# Designing a minibinder against DinB

The target is damage-inducible protein DinB from Terriglobia, possibly a single domain of it.

Target sequence: MNPAEAKGIANMWIEGIEREYETTKKVVAAIPESQLDFKLGDKGRTMRELAWHLVASEAWFADGIIKGDFSHAEAAAPAGGVSAMTAFYNNELPGKIAKVKQLSGDDLSKIINFFGVMQVPNVMLLGFWNNHSIHHRGQLSTYLRAVNAHVPSIYGGSADEPFQMPAGA

Starting binder: MQRQLTKTVIEALEEKIEELEENGEDTEEGEEILEEAEEVYENGLDDQEALAQLFQRFAAFMSQYGGFDFYDFLIDAI

Folding the sequences together gives this model.
Amino acid sequence: MNPAEAKGIANMWIEGIEREYETTKKVVAAIPESQLDFKLGDKGRTMRELAWHLVASEAWFADGIIKGDFSHAEAAAPAGGVSAMTAFYNNELPGKIAKVKQLSGDDLSKIINFFGVMQVPNVMLLGFWNNHSIHHRGQLSTYLRAVNAHVPSIYGGSADEPFQMPAGA
Amino acid sequence: MQRQLTKTVIEALEEKIEELEENGEDTEEGEEILEEAEEVYENGLDDQEALAQLFQRFAAFMSQYGGFDFYDFLIDAI
């Protein structure tokens, strides 16, 4: 993959990541504080663990892509609940996304030895980041439905936020 | 991420070893990798060479049984 191709691919994924960021904010913010210990089955993550994994993993991907190196640890879960997790996401992700936008085609075309097993161009990890976040956000929306919380719209509406055409269309 | 992936490797090895025991197959290699994974999980999560060696050995081991794809495993683990 040449640097110009890498930059073009990155621009596509970054647009997606920015769009998904706004939706993910809504879904995490919708978590009832009283339900943070809810689990879907005995072996699943709690609501707290799932939400934190979702937001912390995005920071982890962003930092790795910025550095070209994935040897760092995920951020530790904050003390507190939903407000602490949303504050982390709101405060940390926009700056990291801005840094990703500044990466050169050379930075983005660098081959990453991902977990020592997979040799992938750095830019492809933007796709992995976005896919991973959408996957876990879908799980989180299911958790919200299971506890009868409000489920925000994601792609054109939800039972609680039906899609509506603008007046005068 | 390394902690969670290493924990999932341990769980996958435990399942595979149990399957191999039920089928009367040799479990020695799986047990050796499991011991390595447990050591890395307890003491080696900041040792990138140890992590890479573990994951390479795990992927090679699981590939003997067909149908294993490390990318798919990784997605499910994280």
């Amino acid at each position: 993959m040449n640097p110009a191709e890498a930059k073009g691919i990155a621009n596509m994924w970054i647009e997606g990541i920015e769009r998904e960021y706004e939706t993910t904010k809504k879904v995490v913010a919708a978590i009832p504080e009283s339900q943070l210990d809810f689990k879907l089955g005995d072996k699943g993550r709690t609501m707290r663990e799932l939400a934190w994994h979702l937001v912390a993993s995005e920071a982890w991907f962003a930092d790795g892509i910025i550095k070209g190196d994935f040897s760092h640890a995920e951020a530790a879960a904050p003390a507190g609940g939903v407000s602490a997790m949303t504050a982390f996401y709101n405060n940390e992700l926009p700056g990291k996304i801005a840094k990703v936008k500044q990466l050169s085609g050379d930075d983005l075309s660098k081959i990453i030895n991902f977990f020592g097993v997979m040799q992938v161009p750095n830019v492809m990890l933007l796709g992995f980041w976005n896919n991973h976040s959408i996957h876990h956000r879908g799980q989180l929306s299911t958790y919200l439905r299971a506890v009868n919380a409000h489920v925000p719209s994601i792609y054109g509406g939800s039972a609680d936020e039906p899609f509506q055409m603008p007046a005068g269309a | 991420m390394q902690r969670q992936l290493t924990k999932t490797v341990i769980e996958a090895l435990e399942e595979k070893i149990e399957e191999l025991e039920e089928n009367g197959e040799d479990t020695e290699e799986g047990e050796e990798i499991l011991e390595e994974a447990e050591e890395v999980y307890e003491n080696g999560l900041d040792d990138q060479e140890a992590l890479a060696q573990l994951f390479q050995r795990f992927a090679a081991f699981m590939s003997q049984y067909g149908g294993f794809d490390f990318y798919d495993f990784l997605i499910d683990a994280i």

All structures and binding effects described here are computed predictions, not measurements.

## Q2H/F70M/L74M

Binder Q2, in helix 1, hydrogen-bonds to the backbone of target F70. In helix 4, the binder's own F70 rests against target V117 and M118, and L74 against target F114 and F115.

The model expects binding to rise, and this candidate becomes the baseline. H2 now lies against target F115, M70 keeps V117, and M74 adds F128. Binder Y71 also gains a hydrogen bond to target N131. Flexible methionines may fit this greasy surface better, though no single replacement can take the credit.

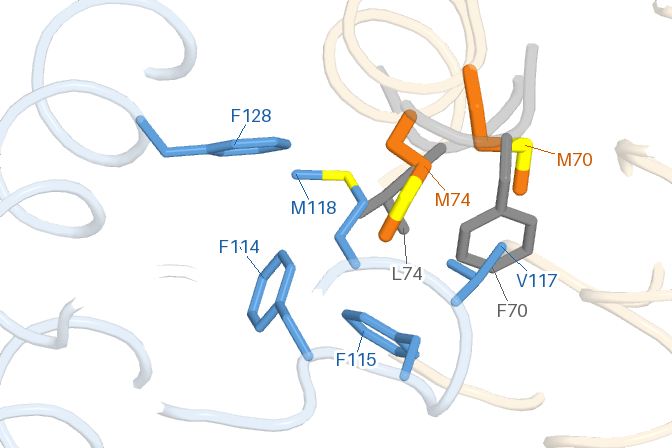
L74M and F70M, with old side chains gray, new ones orange, and target F114, F115, V117, M118 and F128 blue. The close-ups each come from a single predicted structure, whose polar contacts are dashed; the text follows the consensus of the predictions, so the two can differ.

## L5A/F55L/Q56N

Binder L5 touches target F115. In helix 3, F55 touches target F115 and V117, while Q56 lies against target G116 and hydrogen-bonds to its backbone.

The prediction is that binding goes down, so the baseline stays. N56 keeps the hydrogen bond, but neither A5 nor L55 reaches target F115. The smaller side chains probably leave that ring less covered.

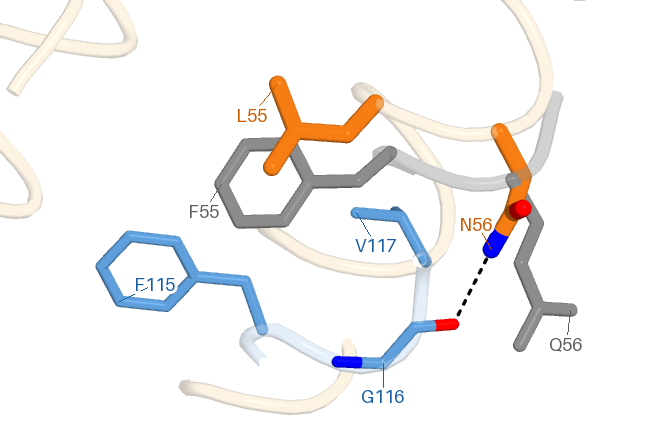
F55L and Q56N beside target F115, G116 and V117.

## Y71V/D76N

In helix 4, binder Y71 contacts target M118 and F128 and hydrogen-bonds to N131. Binder D76 hydrogen-bonds to target H135.

The computed verdict is a badly impaired binder, and neither replacement is kept. The model cannot place it reliably on the target. Losing tyrosine's ring and hydroxyl, aspartate's charge, or both could be responsible.

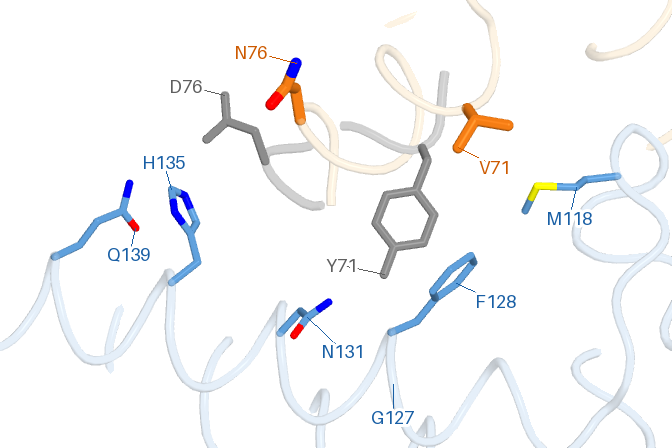
Y71V and D76N near target M118, F128, N131 and H135.

## F55S

Binder F55 sits against target F115 and V117.

This candidate is predicted to bind far less well than the baseline and is dropped. No dependable complex emerges. Small, polar serine presumably cannot replace a phenyl ring against these nonpolar neighbors.

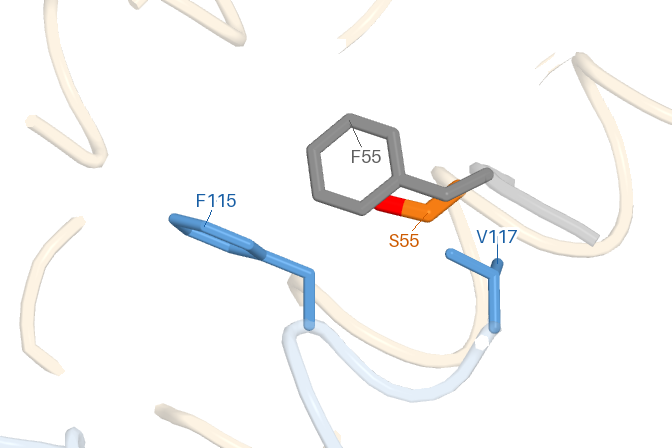
F55S beside target F115 and V117.

## Q56F/I75A/I78R

Binder Q56 hydrogen-bonds to target G116, and I75, in helix 4, nestles against target F128, N131, H132 and H135. The C-terminal I78 touches target F115 and F128, with backbone hydrogen bonds to H53 and H132.

Applied to the baseline, these replacements strongly disfavor predicted binding and are discarded. The binder's position becomes uncertain. Removing a hydrogen-bonding group, shrinking a nonpolar side chain and putting a charge among aromatic rings could each contribute.

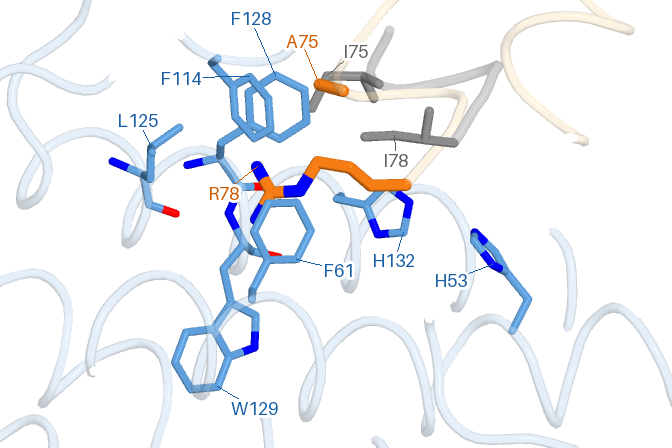
I78R and I75A overlaid on the earlier design's pose, near target H53, F114, F128 and H132.

## Q48K

Binder Q48, in helix 3, has no lasting contact with the target.

The replacement likely favors complex formation and joins the baseline. K48 makes no steady contact either, although binder M74 gains target M118 and binder M1 loses target E74. The contacts do not clearly explain the gain.

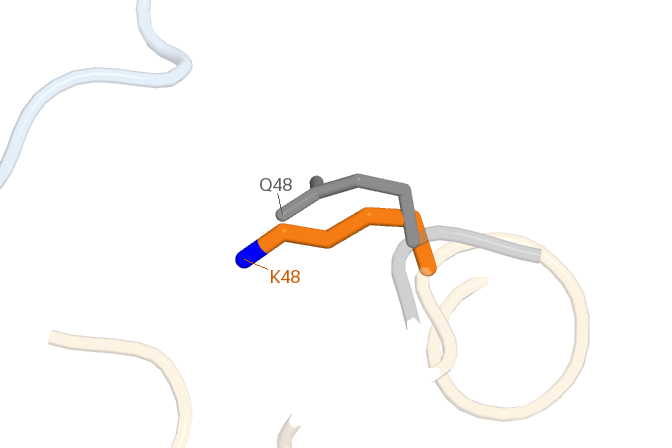
Q48K, with no target residue close enough to draw.

## Y71V

Binder Y71 still lies against target M118 and F128 and hydrogen-bonds to N131.

The model expects binding to fall sharply, so tyrosine stays. No reliable complex forms. This replacement alone could account for the Y71V/D76N result, probably because valine has neither the reach nor the hydroxyl.

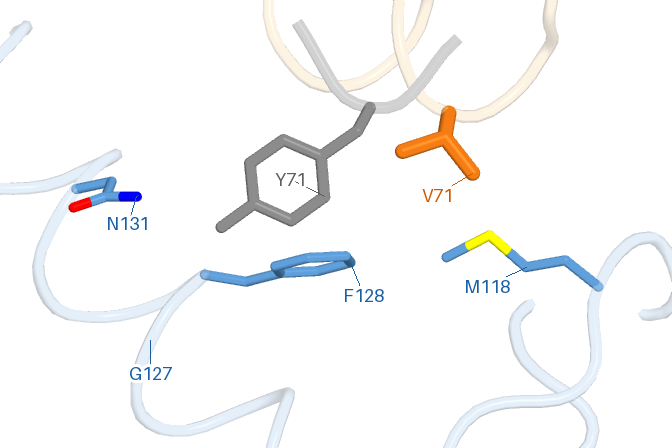
Y71V beside target M118, G127, F128 and N131.

## L5I/M70V/Y71N

Binder L5 touches target F115, M70 touches target V117, and Y71 spans target M118, F128 and N131.

Predicted binding is far down, and the baseline stands. The model finds no convincing placement. Asparagine can hydrogen-bond but lacks the ring, and the two beta-branched replacements may also strain their helices.

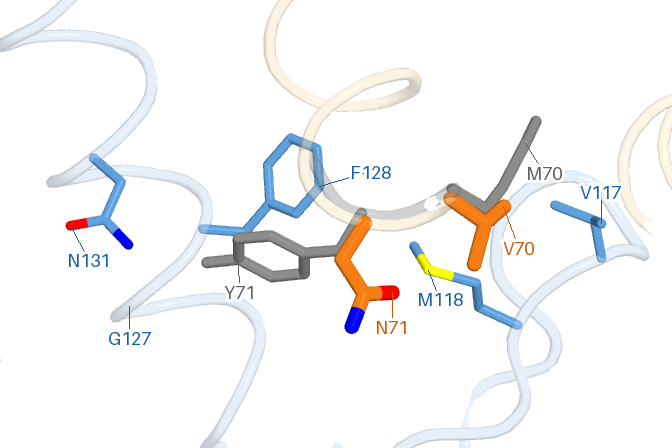
Y71N and M70V overlaid on the earlier design's pose, near target V117, M118, F128 and N131.

## Q4N/Y71H/I78L

Binder Q4, in helix 1, grazes target R45, and Y71 contacts target M118, F128 and N131. Binder I78 lies against target F114, F115 and F128, its backbone hydrogen-bonded to H53, H132 and H136.

The modelled verdict is a much weaker binder, which is set aside. Its docking is unresolved. Histidine may be too short and polar to replace tyrosine, but the three effects cannot be separated.

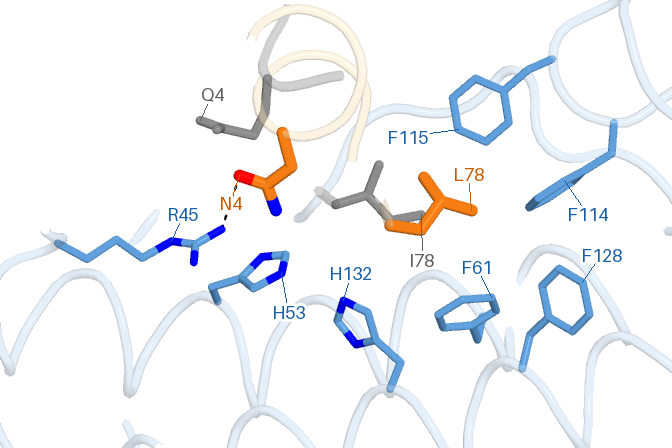
I78L and Q4N near target R45, H53, F114, F115 and F128.

## H2Q

Binder H2 leans on target F115, and this replacement restores the starting residue.

The candidate falls far short of the baseline in predicted binding, so histidine remains. Q2 still touches F115, but other binder residues lose contacts: A52 with target G116, M74 with target F128, and Y71 its hydrogen bond to target N131. The histidine ring may help seat the whole binder.

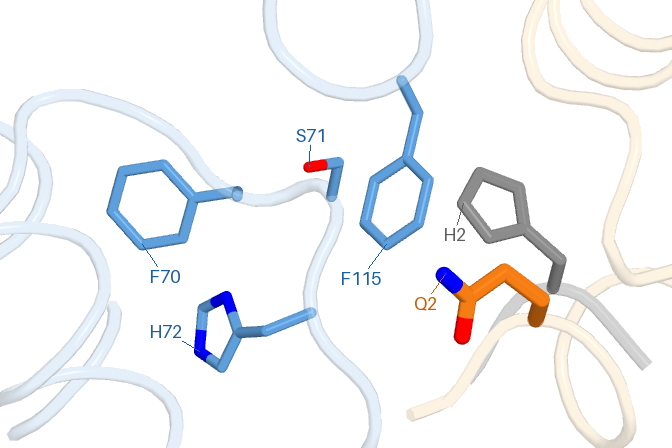
H2Q near target F70, S71, H72 and F115.

## Q56H/I75M/A77D

Binder Q56 hydrogen-bonds to target G116 and touches V117. Binder I75 meets target F128, N131, H132 and H135, while A77, in helix 4, brushes target R45.

In the model, these replacements heavily disfavor binding, and none is retained. With no trustworthy complex, the cause is unclear. Position 75 may need isoleucine's shape as well as its hydrophobicity.

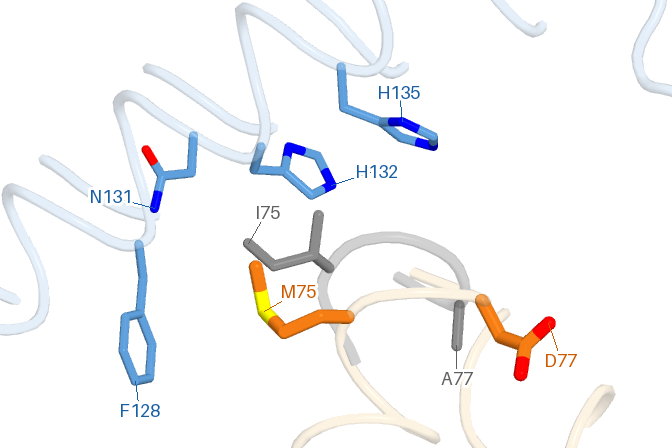
I75M and A77D near target F128, N131, H132 and H135.

## Y71Q

Binder Y71 offers its ring to target M118 and F128 and a hydrogen bond to N131.

The replacement likely disfavors complex formation by a wide margin and is dropped. The binder has no well-defined placement. Hydrogen-bonding ability without the aromatic ring appears insufficient.

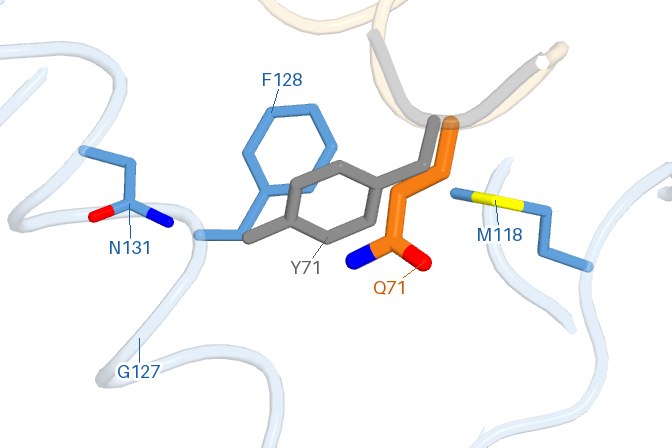
Y71Q overlaid on the earlier design's pose, beside target M118, F128 and N131.

## F55L/M74F

Binder F55 touches target F115 and V117, and M74 fits among target F114, F115, M118 and F128.

The model expects a steep fall in binding, leaving the baseline unchanged. It settles on no clear complex. Leucine lost target F115 in an earlier candidate, and a rigid ring at 74 may crowd a space that methionine can bend into.

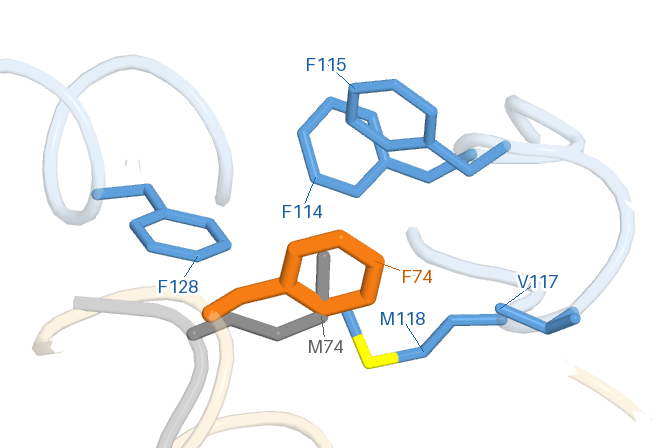
M74F among target F114, F115, V117, M118 and F128.

## L5M/I75V

Binder L5 contacts target F115, and I75 contacts target F128, N131, H132 and H135.

Binding is predicted to be well down, and the pair is discarded. The complex is again poorly determined. Valine may underfill its site, although L5M could share the blame.

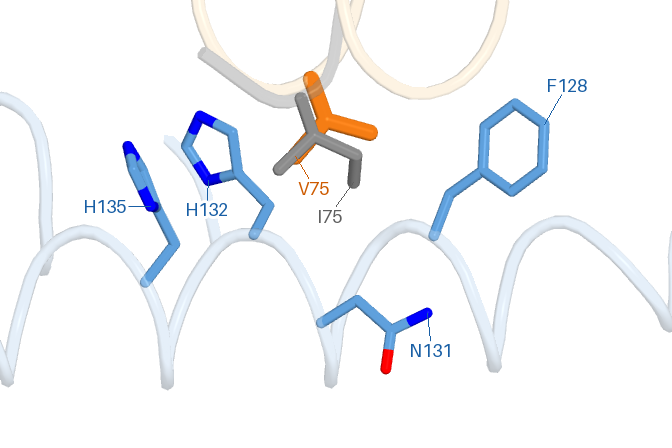
I75V beside target F128, N131, H132 and H135.

## Y71H/I78L

Binder Y71 meets target M118, F128 and N131, while the side chain of I78 meets target F114, F115 and F128.

The computed verdict is a severely impaired binder, so the baseline stays. No credible docking emerges. The Q4N/Y71H/I78L loss therefore did not require Q4N. Since other replacements of Y71 are costly alone, I78L may or may not contribute.

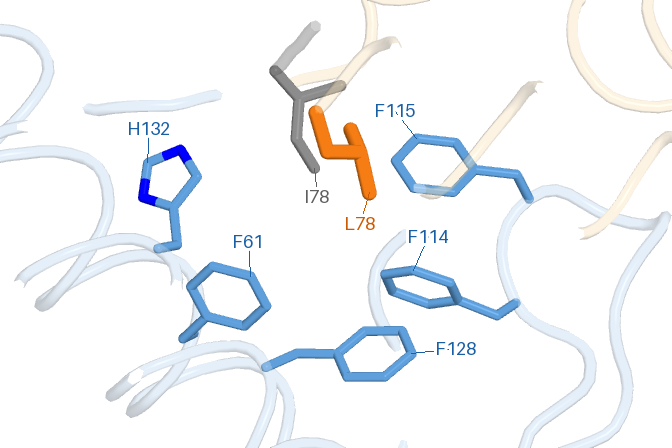
I78L near target F61, F114, F115, F128 and H132.

## T8G/Q56R

Binder T8, in helix 1, makes no steady target contact. Binder Q56 hydrogen-bonds to the backbone of target G116 and touches V117.

This candidate outperforms the baseline in predicted binding and replaces it. R56 keeps both interactions, and G8 stays off the interface. Arginine's long hydrogen-bond donor may suit the target backbone, but the unchanged contacts neither explain the gain nor separate the replacements.

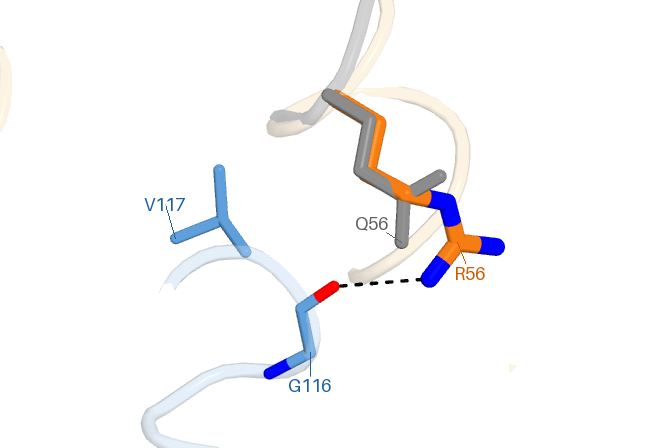
Q56R beside target G116 and V117.

## I75V

Binder I75 remains tucked against target F128, N131, H132 and H135.

Applied to the new baseline, valine strongly disfavors modelled binding and is not kept. The binder cannot be positioned reliably. Removing a single carbon is enough, which suggests a very close fit.

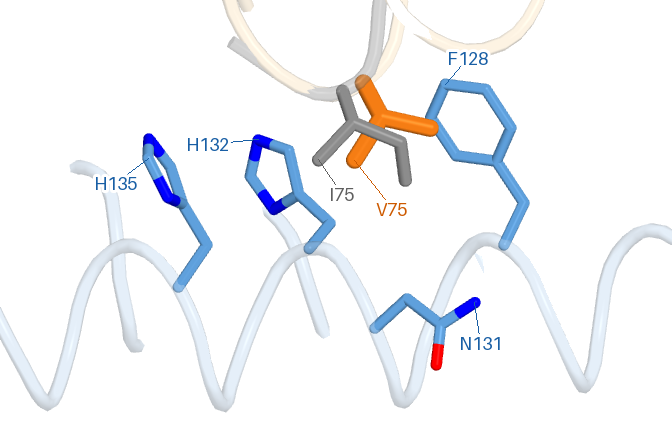
I75V overlaid on the earlier design's pose, beside target F128, N131, H132 and H135.

## Q4N/K7Y

Binder Q4 now hydrogen-bonds to target R45 and H53, while K7, also in helix 1, has no persistent target contact.

The pair likely favors complex formation and is carried forward. N4 only skims target R45, H53 and E74, and Y7 makes no steady contact. Binder M1 regains target E74, and I78 picks up target F114. Better seating of the chain ends may outweigh the lost hydrogen bonds, though neither replacement is isolated.

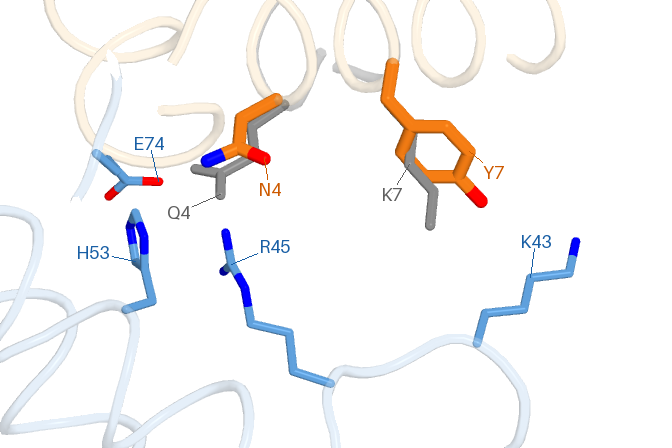
Q4N and K7Y near target K43, R45, H53 and E74.

## The best design

The best design carries Q2H/Q4N/K7Y/T8G/Q48K/Q56R/F70M/L74M. It is predicted to bind far better than the starting binder, with a confidently modelled interface.

Final binder: MHRNLTYGVIEALEEKIEELEENGEDTEEGEEILEEAEEVYENGLDDKEALAQLFRRFAAFMSQYGGFDMYDFMIDAI

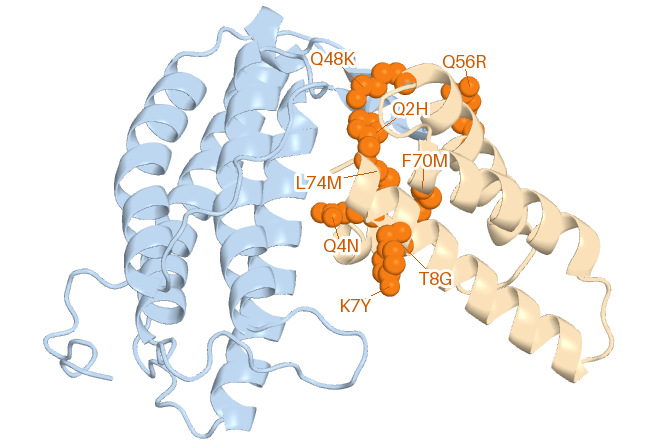
The final complex, with the target pale blue, the binder pale orange, and side chains that differ from the start as orange spheres.

## What this target wants

The predictions favor close, largely nonpolar coverage of target F114, F115, V117, M118 and F128. Single replacements give the clearest evidence for four binder positions: histidine at 2 and phenylalanine at 55 against target F115, tyrosine at 71 for both its ring and its bond to target N131, and isoleucine at 75 against target F128 and H132.

Support is less direct for flexible methionines at binder positions 70 and 74, leucine at 5, isoleucine at 78, and a long hydrogen-bond donor at 56 facing target G116. Binder M1, which touches target H53, W60 and F115, is never varied. Lysine at 48 is favored despite having no steady contact.

The predictions argue against shortening binder positions 55, 71 or 75, or trading the rings at 2, 55 and 71 for non-aromatic polar groups. Even a conservative replacement such as I75V can undo the modelled complex.